Point mutations in a minibinder against a YpoC-like protein

The target is a YpoC-like domain-containing protein from Bacillaceae: MKIDIPEAFQVPPFYNESYVVKEDTVASLKDICQAVPFYYDITLEKRPWKQKHTYVPMLLDWWKDEEPLLEHFYAKRNPKAANKKMIVMTAVFIDALFWMNETQVQGITTIAKKVNSLQFKPVNCEERLAFILNGPIRYHTYVQLKAMYVELGKLYAKSKVLEANKSKR

The starting design is a 76-residue minibinder: MSKKERAFELIKAAAEEFEREKGDNATPEENRAFIRRLLEIADESGLSADHHERIVDVLQRNGRLTPEDLRAILRQ

A model of the two together, with the target as the first chain:
């Protein structure tokens, strides 16, 4: 299946190509998101931002699953081995952030400005995300991304409580 | 003994010890510590970064790492 990559997503570190080919046998959310960062935002399949309580927890749990491996590679001073996973997990962070705010990611080109409109976001999210995107392989990028995932988990829990209180009215 | 055969025996032994000690009662933190131990063994045995990633992937997908899984990983 040929997937056209919108120009707004053709930004390092994710894409410099105008299309990718995905095998139809790739089935799990993790497999799809590893093969095609922002797949659901690009194709509009399932529209996970409309089902955030199904998808956001899966993405946040995925980070916890990958953290031991990433930590290991950086502890062994092998950042090159971490590069591909860091790119994927940065895309997953952006998806989790936007989807918990019920918002589609429409492109990376202006992502920092788009983040400022979100209700639930880490402190200084624009600057910190720009730092991560400028150099995904660096150790300090890993440290920052890890901190932002912790904050995102807390924000997601907070958003659920606020939602529940609103529904009881 | 080749590095892959040595790695196989060490990882298998660590997995058997963890199963014997915790069984199904490991906390999430204990499972993560076990994964970190396996990654150290893989590194000390000279296994590739791809082997490290596949070990973690199988553990996450299956909840355990069988000798058959480990043989399949190391065949590459």

The site is largely helical. The target's Pro68, Leu69, His72 and Phe73 form a mostly nonpolar patch, bordered by acidic Asp65, Glu66 and Glu71 and by basic Lys64, Lys76 and Lys85. The binder meets it with helices 2 and 3. All structures and effects on binding are computed rather than measured. Each design adds one mutation to the reference, the best design so far, and is compared with it.

1. The binder with I35L is predicted to underperform the reference, here the starting design. Ile35, in binder helix 2, only grazes the target's Pro68, whereas Leu35 rests against it. Elsewhere, binder Asp57 comes close to the similarly charged target Glu66. That repulsion might offset the added packing, but the contacts do not settle the cause. Ile35 stays.

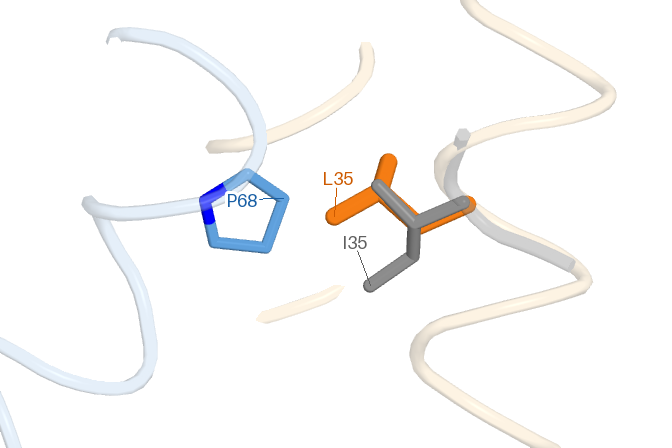
I35L beside target Pro68, with the old side chain in gray, the new one in orange and the target in blue. Dashes in these pictures mark polar contacts in a single prediction; the discussion ignores those that don't recur across predictions.

2. H52W leaves the design a far weaker binder in the prediction. His52, in binder helix 3, hydrogen-bonds to the target's His72 and lies against its Phe73. With tryptophan, the binder cannot be placed reliably on the target. The large indole probably does not fit where the smaller imidazole supplies both polar and ring contacts. His52 is retained.

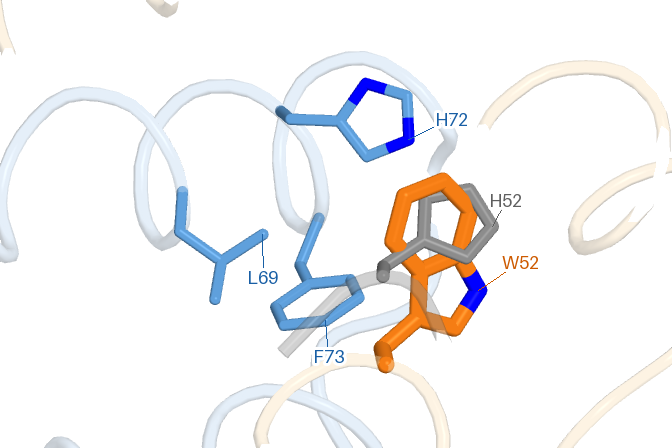
H52W with target Leu69, His72 and Phe73.

3. Relative to the reference, D43E seems to disfavor formation of the modelled complex. Asp43, in binder helix 2, sits against the target's His72 and Lys76 and forms a salt bridge with the lysine. Glu43 still touches both, but loses the bridge and gains a hydrogen bond to His72. Since the charge is unchanged, the extra length may be what suits this position poorly. Asp43 remains.

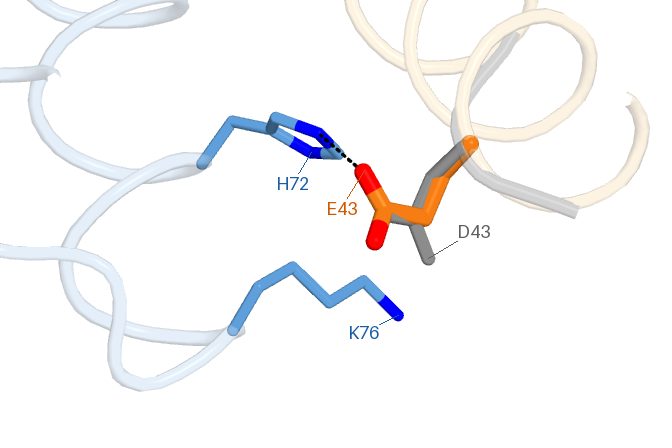
D43E with target His72 and Lys76.

4. Q60N is of interest because it improves predicted binding. In binder helix 3, both Gln60 and Asn60 touch the target's Asp65 and hydrogen-bond to its backbone. The difference appears elsewhere, as binder Leu39 gains contact with target Pro68. The shorter amide may let the helices settle closer while preserving the hydrogen bond. This design becomes the reference.

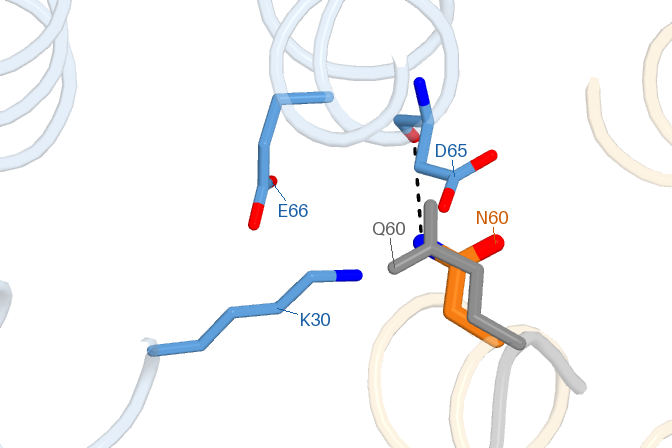
Q60N with target Lys30, Asp65 and Glu66.

5. The binder with E53T is expected to outbind the reference. Glu53, in binder helix 3, lies against the target's Leu69 and pairs with its Lys85. Thr53 keeps the leucine contact, while binder Asp57 takes over the salt bridge to Lys85. The bridge from binder Glu40 to target Lys76 is lost. A small, neutral side chain with a methyl group plausibly suits the leucine better, leaving the charge pairing to an acid one turn along. E53T is carried forward with Q60N.

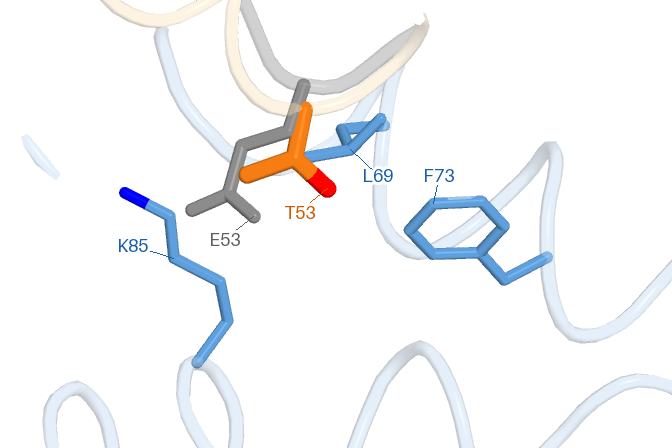
E53T with target Leu69, Phe73 and Lys85.

6. N25G leaves the design about as good a binder, by prediction. Position 25 lies in a binder loop, and neither asparagine nor glycine makes a lasting contact with the target. Glycine permits more backbone freedom, which apparently matters little here. The reference is unchanged.

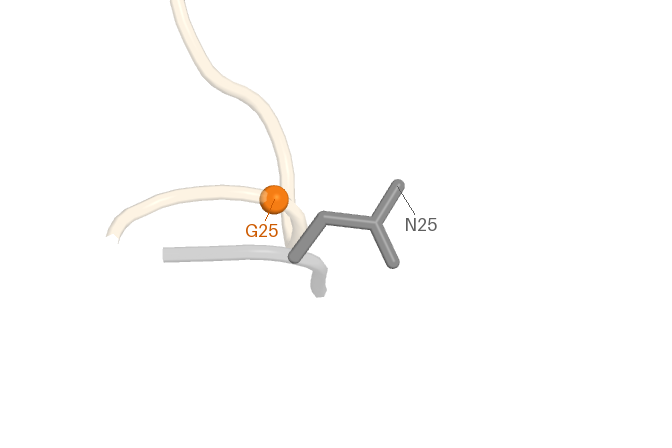
N25G, with no target residue near enough to be drawn.

7. Relative to the reference, I35M seems to leave computed complex formation essentially unaffected. Ile35 of binder helix 2 now rests against the target's Pro68, and Met35 does the same. Flexible methionine may adapt to the proline ring in a way that leucine does not, although the contacts alone do not distinguish the two. Ile35 is kept.

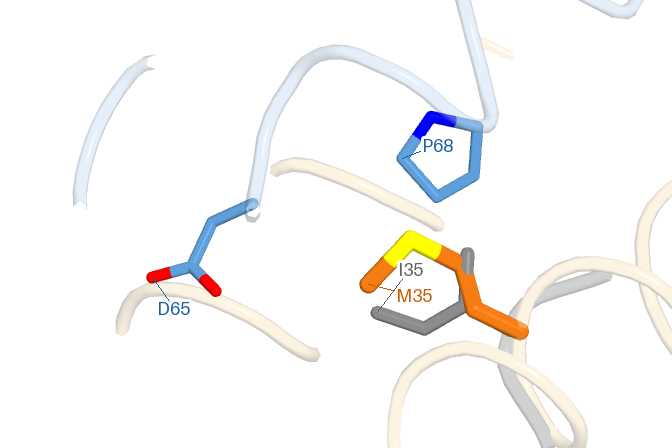
I35M with target Asp65 and Pro68.

8. D57R is of interest because it severely impairs predicted binding. Asp57, in binder helix 3, forms a salt bridge with the target's Lys85 despite lying near its Glu66. Arg57 holds no steady contact with the target, and binder Ile35 also loses touch with target Pro68. The pairing with Lys85 therefore appears to matter more than relief from the neighboring acid. The mutation is dropped.

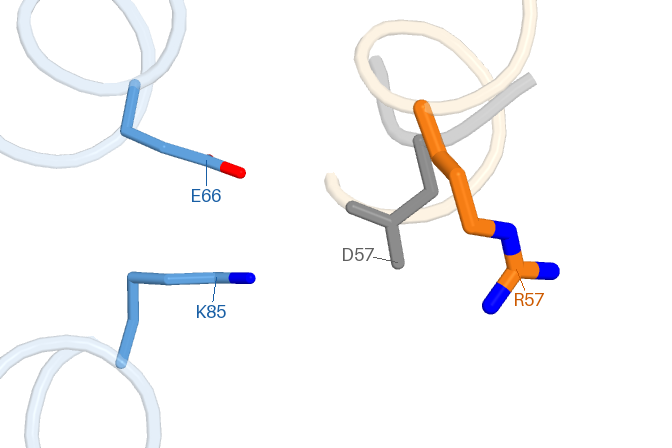
D57R with target Glu66 and Lys85.

9. The binder with D43K is predicted to underperform the reference by a wide margin. The helix 2 aspartate that pairs with the target's Lys76 becomes a long, positive side chain, and no dependable bound arrangement emerges. Repulsion from Lys76 is a reasonable inference, perhaps compounded by the length problem suggested by D43E. Asp43 again stays.

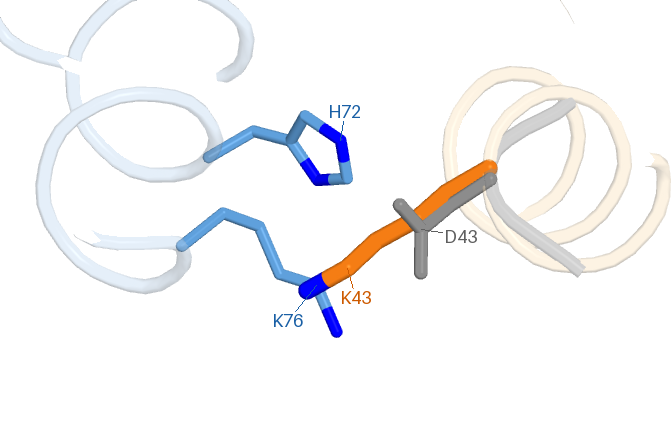
D43K laid onto the reference's pose, with target His72 and Lys76.

10. T53D leaves the design a much weaker binder as modelled. Asp53 keeps the helix 3 contact with the target's Leu69 and pairs with its Lys85, but also sits near its Glu66. Binder Glu40 regains the bridge to target Lys76. However, binder Arg32 loses its contacts with target Lys64 and Asp65, and binder Leu39 parts from target Pro68. Another acid beside binder Asp57 may concentrate too much negative charge and shift the binder, at a cost that the new salt bridges do not repay. Thr53 is retained.

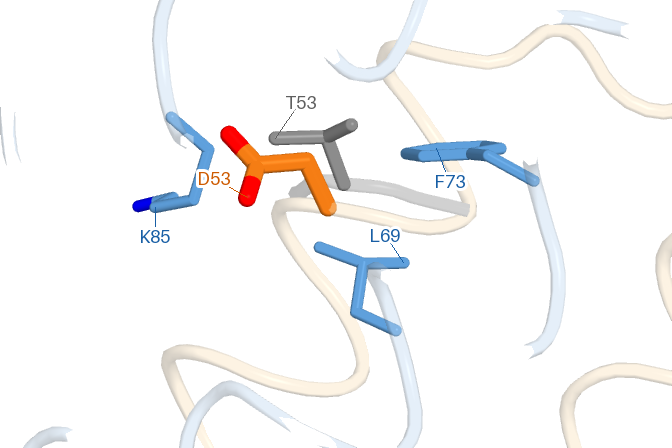
T53D with target Leu69, Phe73 and Lys85.

11. Relative to the reference, R32W seems to strongly disfavor the predicted complex. Arg32, in binder helix 2, lies along the target's Lys64 and Pro68 and forms a salt bridge with its Asp65. The tryptophan design has no trustworthy placement, so its contacts are unknown. A rigid, neutral ring presumably cannot replace a flexible chain with a charged tip. Arg32 remains.

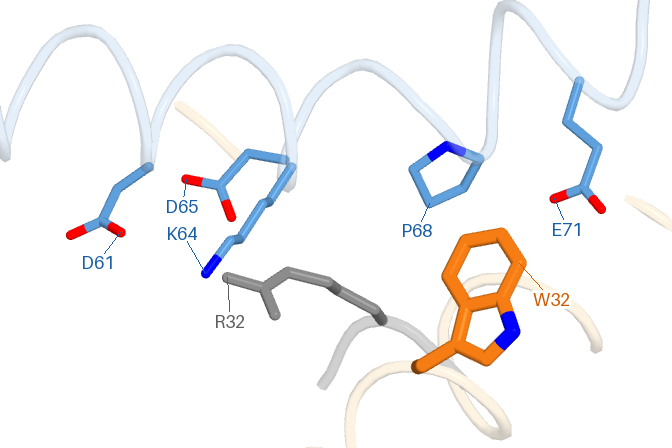
R32W laid onto the reference's pose, with target Asp61, Lys64, Asp65, Pro68 and Glu71.

12. N31R merits attention because it improves computed binding. Asn31, in binder helix 2, has no stable contact with the target, whereas Arg31 forms a salt bridge with target Asp65. Arginine's length and charge probably let it reach an acid that asparagine cannot. It joins binder Arg32 there without displacing any existing contact. N31R enters the reference alongside E53T and Q60N.

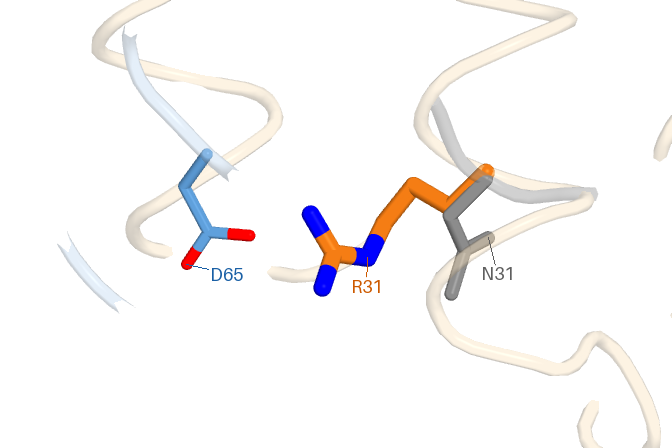
N31R with target Asp65.

13. The binder with D43S roughly matches the reference in predicted binding. Ser43, in helix 2, only brushes the target's His72 and Lys76 and lacks the aspartate's salt bridge. Binder His52 also loses its hydrogen bond to target His72, while binder Glu40 pairs with target Lys76, possibly in compensation. Taken with D43E and D43K, this suggests that a short side chain matters more here than the bridge itself. The reference keeps Asp43.

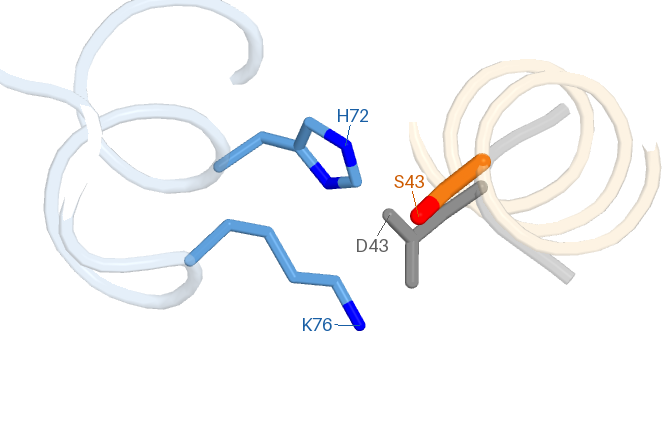
D43S with target His72 and Lys76.

14. N25G, now in a reference containing Arg31, leaves predicted binding about equally good. As in design 6, this binder loop position does not steadily engage the target with either residue. The mutation is not adopted.

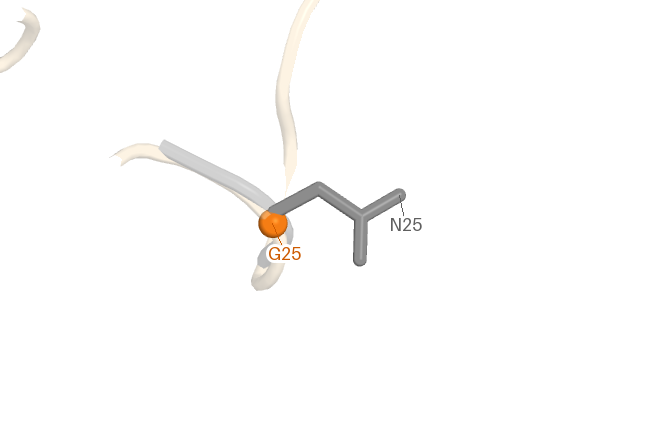
N25G, with no target residue within drawing range.

15. Relative to the reference, S45Y seems to have little effect on modelled complex formation. Although position 45 belongs to binder helix 2, neither serine nor the much larger tyrosine maintains contact with the target. The side chain probably points away from the site. Ser45 stays.

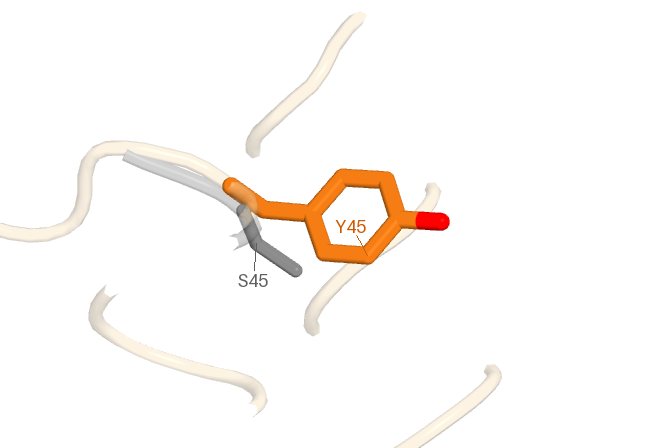
S45Y, with no target residue close enough to appear.

The best design overall is design 12, which combines N31R, E53T and Q60N. It is predicted to bind far better than the starting design, and its interface is modelled with confidence.

Its sequence is: MSKKERAFELIKAAAEEFEREKGDNATPEERRAFIRRLLEIADESGLSADHHTRIVDVLNRNGRLTPEDLRAILRQ

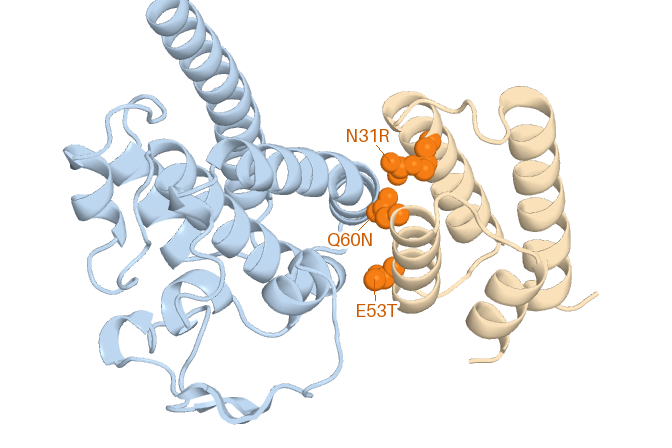
The whole final complex, with the target in pale blue, the binder in pale orange and the side chains that differ from the start as orange spheres.

The predictions favor a binder that covers the target's Pro68, Leu69, His72 and Phe73 with small to medium, mostly nonpolar side chains. Binder Ile35 and Leu39 provide these from helix 2, and Ala49, Thr53 and Val56 from helix 3. Binder His52 adds ring packing and a hydrogen bond. Position 53 does better with neutral threonine than with either acid, and position 35 accepts methionine.

Around this patch, the predictions favor polar groups of suitable charge and reach. The target's Asp65 is best met by arginines at binder positions 31 and 32, with the short amide of Asn60 at its backbone. Binder Arg36 pairs with target Glu71, although no mutation tests it. An acid at binder position 57 serves target Lys85, and position 43 suits a short residue, aspartate or serine, near target Lys76.

The changes to avoid in the binder, by these predictions, are tryptophan at 32 or 52, leucine at 35, glutamate or lysine at 43, an acid at 53 and charge reversal at 57. The mutations at 25 and 45, away from the interface, offer no expected gain. An added salt bridge appears most useful when the surrounding contacts survive it.